The starting design is a 72-residue minibinder that lays its second and third helices against a largely helical face of the transcription antitermination factor NusB from Mycoplasma suis. Every structure and outcome here comes from computation, not measurement.

Target sequence: MNIESESSNRFTRLQKRIHICEAIYSDLIWSELNESRKIGEVGKNFWSDFEWRIFKKYIKNKDSFIEQINNLLRDDWDVGRLNLSILAILLEAFSEYSVYKTTPAVLIQQSVQIAKDYGEDEYKLVHAVIDNYIKKLQIQEREED

Starting design: MTAEEKYKLAKEKLELAKEGDEEAAFIAATLAGKLAFNAPEYQEEVEILNEELKEALRKRAKNREIIKKILN

Modelled complex:
């Protein structure tokens, strides 16, 4: 019998967001010079539709999301200077918002919570980038009406 | 697995990845992601692991492109 007795526990949305961040982090390492694999296949038995849909959105849009993140950073910064964990958190947030339009306050609070172990400058950056991304999208939606 | 066990396995897989073992590279990348978000006590070790793994993958990709050009 597999040691999936822990699967009797339901994962919270925060834990599911962390699972997605793990998979994005791994994909960023693996797929830099290779075709992306379904990194989530290792944790396949534990992933819900929430995790799968967000991760698939990431895979489809990661180059565009990275470019958008880079454009939201200061002029003297680029995405290559970010801690890889912070980049993964931002990519999860952009992907989740694209799929579910998660309430911005919730999305920011959850993403900042994941980022707290990396330091104050890091979680403040996460807050600012997600906030600016959402504001930019809201402006674009108004102009297209 | 404990964080220590995951880290030791990731290092073992990294060494195989440096020798060209692609599945080991995938496993190391998976463990690195799990450690990064679940084992803050390994933060510095995981960052080093990540950079070494990325370098191993870059060298492998470069060598594949060179071989392709030679064979064509």
């Amino acid at each position: 019998m597999n040691i999936e007795s822990e699967s009797s526990n339901r994962f919270t949305r925060l834990q599911k967001r962390i699972h997605i961040c793990e998979a994005i982090y791994s994909d960023l390492i693996w797929s830099e010079l290779n075709e992306s694999r379904k990194i989530g296949e290792v944790g396949k038995n534990f992933w819900s539709d929430f995790e799968w849909r967000i991760f698939k959105k990431y895979i489809k849009n990661k180059d565009s999301f990275i470019e958008q993140i880079n454009n939201l950073l200061r002029d003297d910064w680029d995405v290559g200077r970010l801690n890889l964990s912070i980049l993964a958190i931002l990519l999860e947030a952009f992907s989740e918002y694209s799929v579910y339009k998660t309430t911005p306050a919730v999305l920011i609070q959850q993403s900042v919570q994941i980022a707290k172990d990396y330091g104050e400058d890091e979680y403040k950056l996460v807050h600012a980038v997600i906030d600016n991304y959402i504001k930019k999208l809201q402006i674009q939606e108004r102009e297209e009406d | 697995m404990t964080a220590e066990e995951k880290y030791k396995l990731a290092k073992e897989k990294l060494e195989l990845a440096k020798e060209g073992d692609e599945e080991a590279a995938f496993i190391a990348a998976t463990l690195a992601g799990k450690l990064a978000f679940n084992a803050p006590e390994y933060q510095e070790e995981v960052e080093i692991l990540n950079e070494e793994l990325k370098e191993a993958l870059r060298k492998r990709a470069k060598n594949r492109e060179i071989i392709k050009k030679i064979l064509n």

From helix 2, the binder's Phe37 fills a mostly hydrophobic pocket, while its Phe26 rests on target Trp30. Helix 3 covers target Ile29 and Leu33.

The first variant has proline in place of Lys34, a helix 2 residue that forms a salt bridge with target Glu22. It outperforms the starting design in silico and becomes the current lead. Proline packs against that glutamate, and nearby binder residues gain contacts with target Tyr25, Ser26 and Trp30 while losing others, suggesting that the helix settles more favorably.

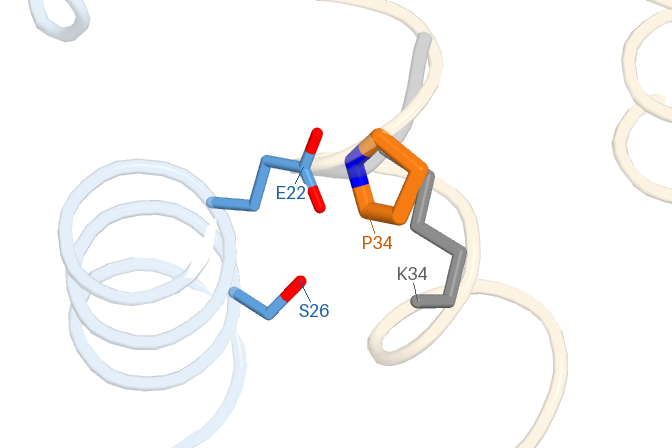
Proline (orange) in place of binder Lys34 (gray), with target Glu22 and Ser26 (blue). Dashes in these pictures mark polar contacts in a single prediction; the discussion ignores those that don't recur across predictions.

Next comes isoleucine in place of Phe26, whose ring touches target Trp30, Arg37, Ile39 and Val42. Predicted affinity is far lower than the current lead's. Of these contacts only Trp30 remains, probably because the shorter, branched side chain cannot reach the rest.

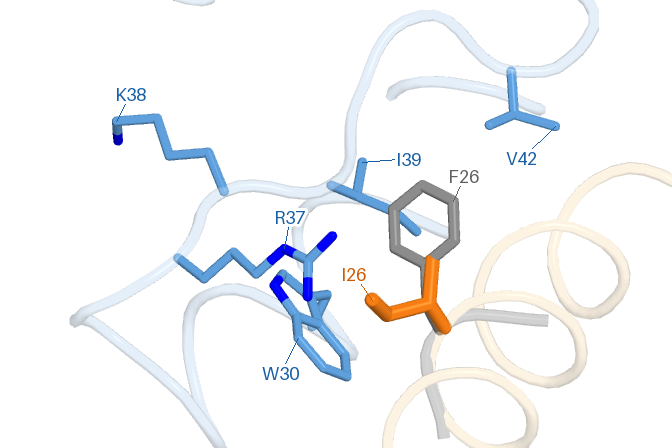
Isoleucine in place of binder Phe26, with target Trp30, Arg37, Ile39 and Val42.

Another variant combines glutamine in place of Glu23, leucine in place of Phe37 and leucine in place of Arg58. The two charged residues pair with target Arg37 and Glu32, respectively, and the ring sits among target Cys21, Tyr25, Ile89 and Ile114. The variant ranks far lower, with no reliable bound structure. Lost charge pairing and an underfilled pocket are both plausible causes.

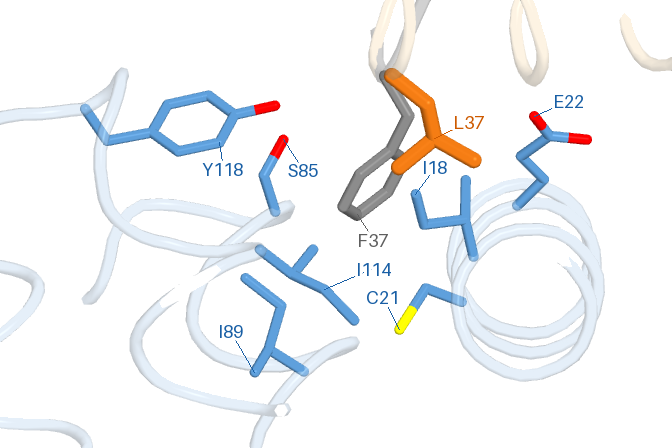
Leucine in place of binder Phe37, overlaid on the lead's pose, with target Cys21, Ile89 and Ile114.

Alanine in place of Phe26 changes the residue spanning target Trp30, Arg37, Ile39 and Val42. It underperforms by a wide margin in silico. The methyl group meets only Trp30, and binder Glu23 loses its salt bridge, again suggesting that reach matters.

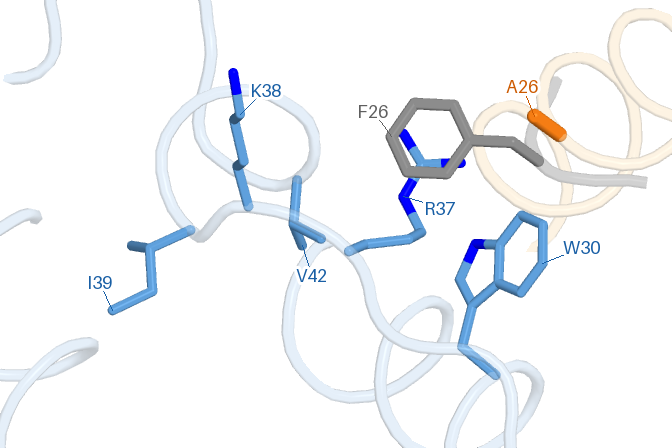
Alanine in place of binder Phe26, with target Trp30, Arg37, Ile39 and Val42.

On helix 3, methionine in place of Lys54 alters a contact with target Ile29. Predicted affinity is higher, and the substitution is kept. Methionine retains that contact and adds target Leu84, so the likely benefit is broader packing by a flexible, nonpolar chain.

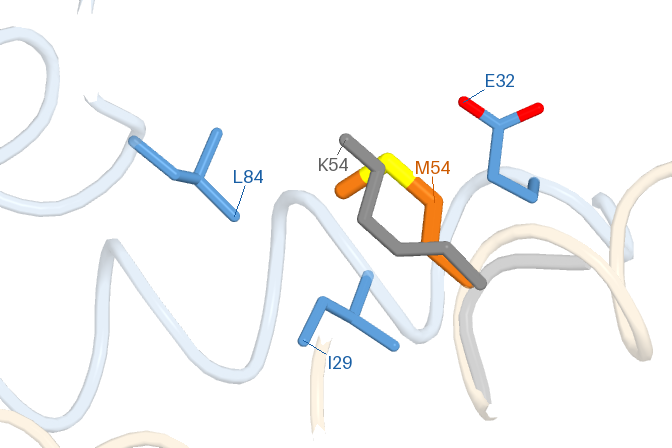
Methionine in place of binder Lys54, with target Ile29, Glu32 and Leu84.

The next variant has phenylalanine in place of Gly33, arginine in place of Asn50 and isoleucine in place of Leu57. The glycine backbone hydrogen-bonds to target Ser26, the asparagine bonds to target Tyr25, and the leucine touches target Ile29, Trp30 and Leu33. It ranks far lower, and its placement is uncertain. A ring may not fit where glycine closely approaches the target, although no substitution is tested alone.

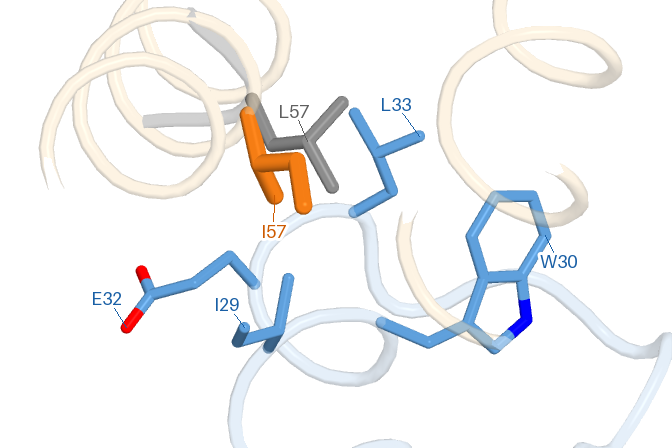
Isoleucine in place of binder Leu57, overlaid on the lead's pose, with target Ile29, Trp30 and Leu33.

Lysine in place of Arg60 changes a helix 3 residue lying against target Leu33. Predicted affinity is essentially unchanged, and the current lead stays. Lysine makes the same contact, presumably because both side chains offer a hydrocarbon stem.

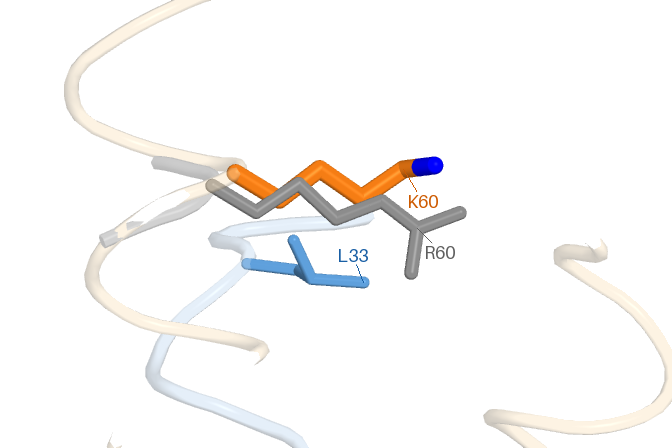
Lysine in place of binder Arg60, with target Leu33.

Aspartate in place of Phe26 comes with tyrosine in place of Phe37 and methionine in place of Gln43. The old rings occupy the target's Trp30 patch and its pocket, while the glutamine, on helix 3, grazes target Asp117 and Tyr118. The combination underperforms heavily in silico. Aspartate pairs with target Arg37 but leaves Trp30, and binder Glu23 loses its own bridge. Tyrosine hydrogen-bonds to the backbone of target Ser85, and methionine meets target Asp117. The new polar bonds may not repay the lost packing and the cost of burying a hydroxyl.

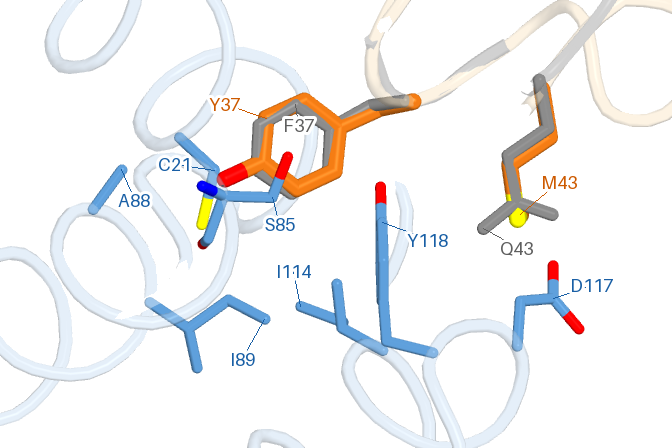
Tyrosine in place of binder Phe37 and methionine in place of Gln43, with target Ser85, Ile89, Asp117 and Tyr118.

Another variant carries arginine in place of Gln43, glutamine in place of Asn50 and leucine in place of Ala61, all on helix 3. The asparagine contacts target Tyr25 and Ile29, whereas Gln43 only brushes target Asp117 and Tyr118, and Ala61 target Glu32 and Leu33. It ranks higher, and all three substitutions carry forward. Arginine packs against target Asp117 and Tyr118 and hydrogen-bonds to the former's backbone. Glutamine gives up a hydrogen bond to target Tyr25 but reaches Leu84, and leucine remains peripheral. The longer chains at 43 and 50 may explain the gain, but their effects cannot be separated.

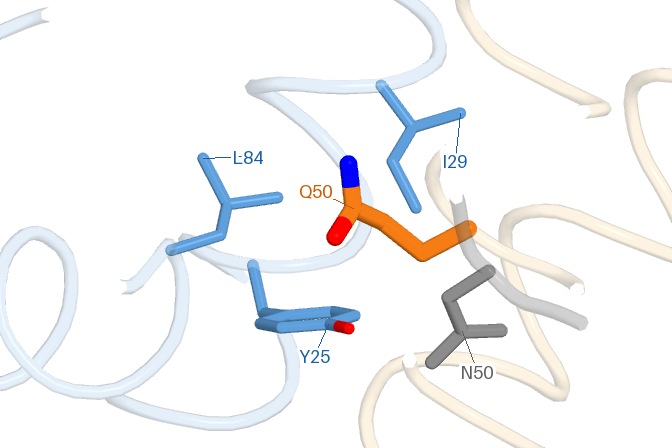
Glutamine in place of binder Asn50, with target Tyr25, Ile29 and Leu84.

Lysine in place of Pro34 returns the original residue to the site facing target Glu22. Predicted affinity is lower. The salt bridge reappears, but packing on target Arg37 and Tyr25 is reduced elsewhere, suggesting that the seating of the helix outweighs one ion pair.

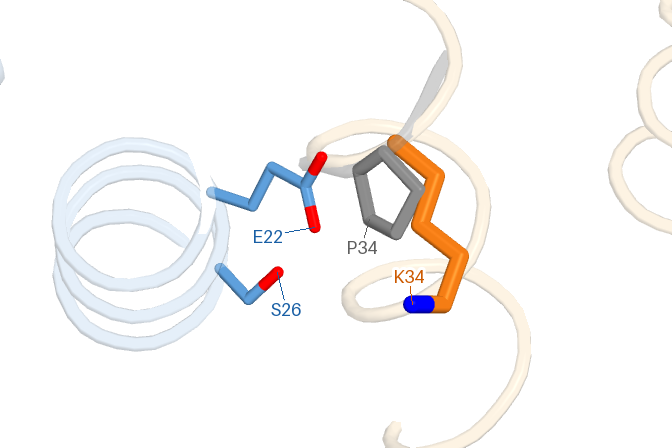
Lysine in place of binder Pro34, with target Glu22 and Ser26.

Isoleucine in place of Phe26 is then tried in the current lead, where the ring touches target Trp30, Arg37, Lys38 and Ile39. The variant ranks far lower. Again only the Trp30 contact survives, consistent with insufficient reach.

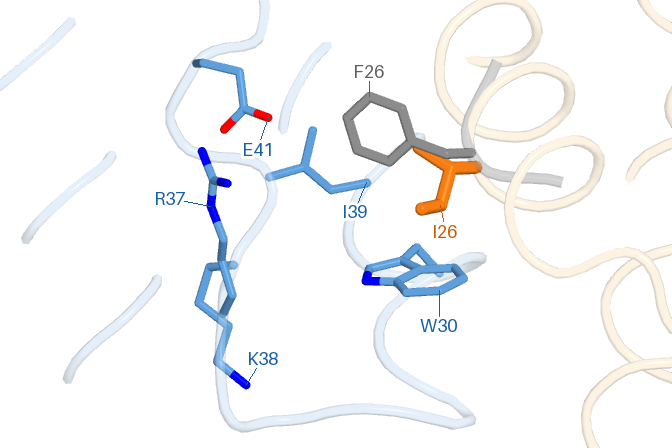
Isoleucine in place of binder Phe26, with target Trp30, Arg37, Lys38 and Ile39.

Next are aspartate in place of binder Glu22, leucine in place of Ala36 and phenylalanine in place of Leu61. On helix 2, the glutamate lies near the like-charged target Glu35, and the alanine touches target Tyr25 and bonds through its backbone to Tyr118. Binder Leu61 skims target Glu32 and Leu33. The variant underperforms in silico. The like-charge contact disappears and the new ring packs more closely, but position 36 trades its hydrogen bond for contact with target Ser85, and binder Phe37 loses target Ala88. Crowding beside the pocket is one possible cause.

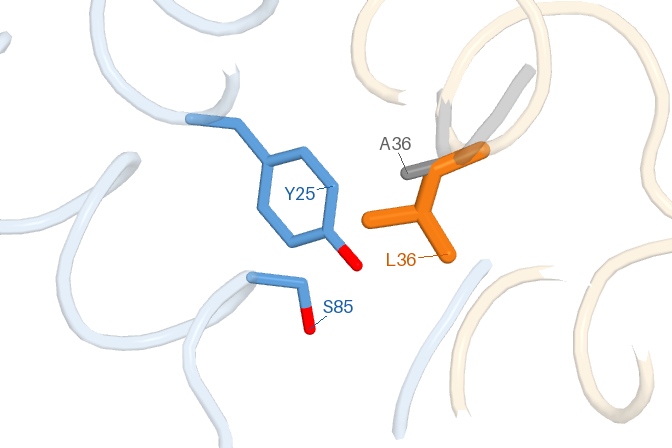
Leucine in place of binder Ala36, with target Tyr25 and Ser85.

Lysine in place of Phe26 is combined with lysine in place of Pro34 and isoleucine in place of Arg60. The old residues touch the target's Trp30 patch, Glu22 and Leu33, respectively. Predicted affinity is higher, making this the current lead. Binder Lys26 spans target Trp30 and Arg37 and adds a salt bridge to Glu41, Lys34 pairs with target Glu22, and isoleucine keeps the Leu33 contact. At 26, lysine plausibly supplies the ring's reach plus a complementary charge, though the gain belongs to the whole set.

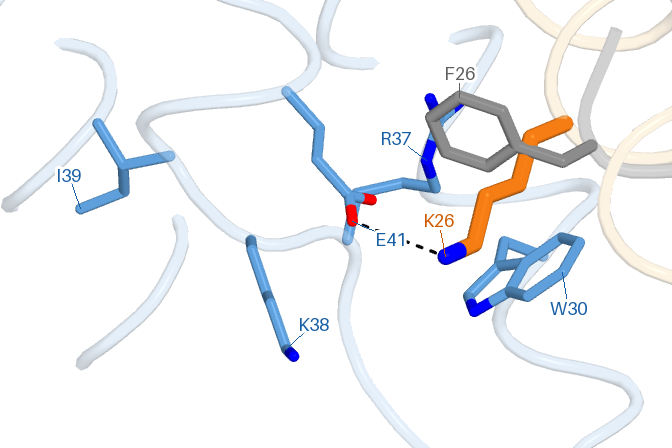
Lysine in place of binder Phe26, with target Trp30, Arg37 and Glu41.

Another variant has tyrosine in place of both Ala29 and Ala32, and valine in place of Arg64. These helix 2 alanines lie against target Tyr25, Ser26 and Ile29, while the helix 3 arginine touches target Leu33 and pairs with Glu35. It ranks far lower, and no dependable pose emerges. The large rings may hold the helices apart, and valine cannot form the salt bridge.

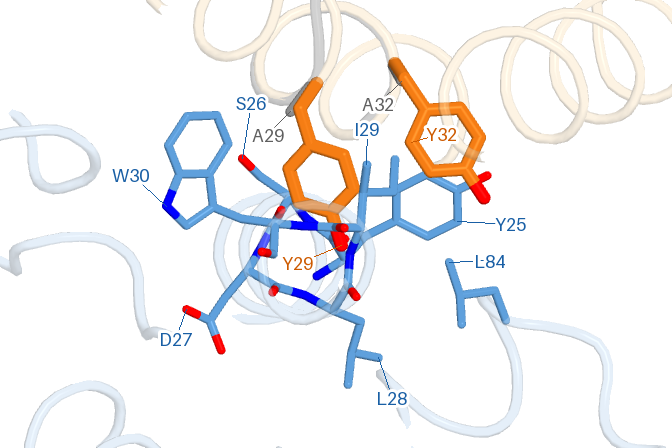
Tyrosine in place of binder Ala29 and Ala32, overlaid on the lead's pose, with target Tyr25, Ser26 and Ile29.

Arginine in place of Met54 changes a residue now touching target Ile29 and Glu32. The variant ranks about level, so methionine stays. Arginine keeps both contacts and adds a salt bridge to that glutamate, whose benefit may be offset by the cost of shedding water.

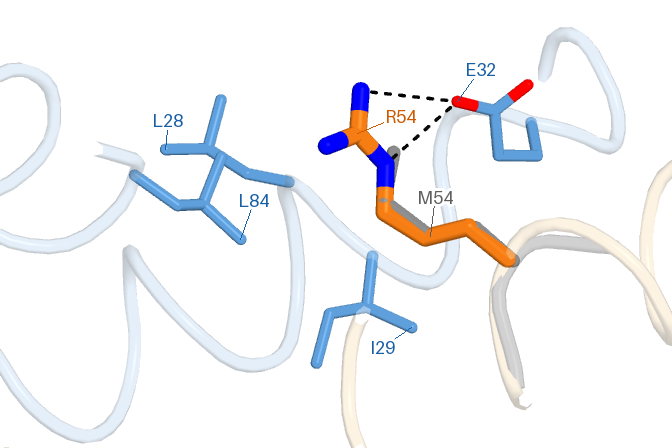
Arginine in place of binder Met54, with target Ile29, Glu32 and Leu84.

Threonine in place of binder Glu22 comes with isoleucine in place of Leu57 and leucine in place of Arg64. The glutamate now grazes target Trp30, the leucine covers target Ile29, Trp30 and Leu33, and the arginine engages target Leu33 and Glu35. Predicted affinity is lower. Threonine makes little contact and isoleucine keeps the same partners, but position 64 loses its hold and binder Lys26 loses its bridge to target Glu41. The two missing ion pairs are a likely cause.

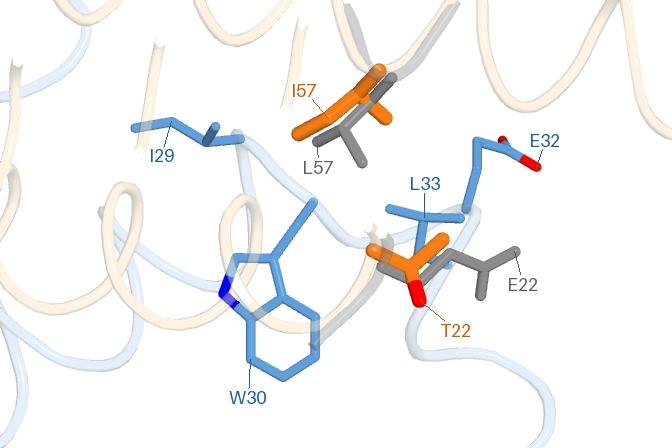
Isoleucine in place of binder Leu57 and threonine in place of binder Glu22, with target Ile29, Trp30 and Leu33.

The best design overall is therefore the current lead, whose predicted affinity is far higher than the starting design's. It differs by Lys26, Arg43, Gln50, Met54, Ile60 and Leu61, with position 34 back to lysine, and its interface is modelled with confidence.

Final design: MTAEEKYKLAKEKLELAKEGDEEAAKIAATLAGKLAFNAPEYREEVEILQEELMEALRKILKNREIIKKILN

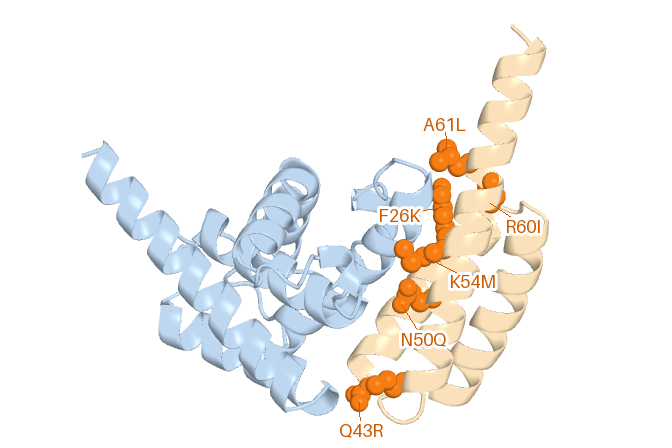
The final complex, with the target pale blue, the binder pale orange and side chains that differ from the start as orange spheres.

Against this target, the predictions favor a binder with Phe37 in the hydrophobic pocket and a long side chain at 26, phenylalanine or lysine, that reaches both target Trp30 and Arg37. Small residues appear to suit binder positions 29, 32, 33 and 36, although that evidence comes from combined substitutions. At 34, proline ranks above lysine when compared alone.

On helix 3, the predictions favor methionine or arginine at 54 and hydrocarbon contact with target Ile29 and Leu33 from positions 57, 60 and 61. Binder Arg43 and Gln50 extend the interface, while Arg58 and Arg64 complement target Glu32 and Glu35. They disfavor short or beta-branched residues at 26, along with combinations that replace Phe37, crowd the close-fitting face of helix 2 or remove those salt bridges.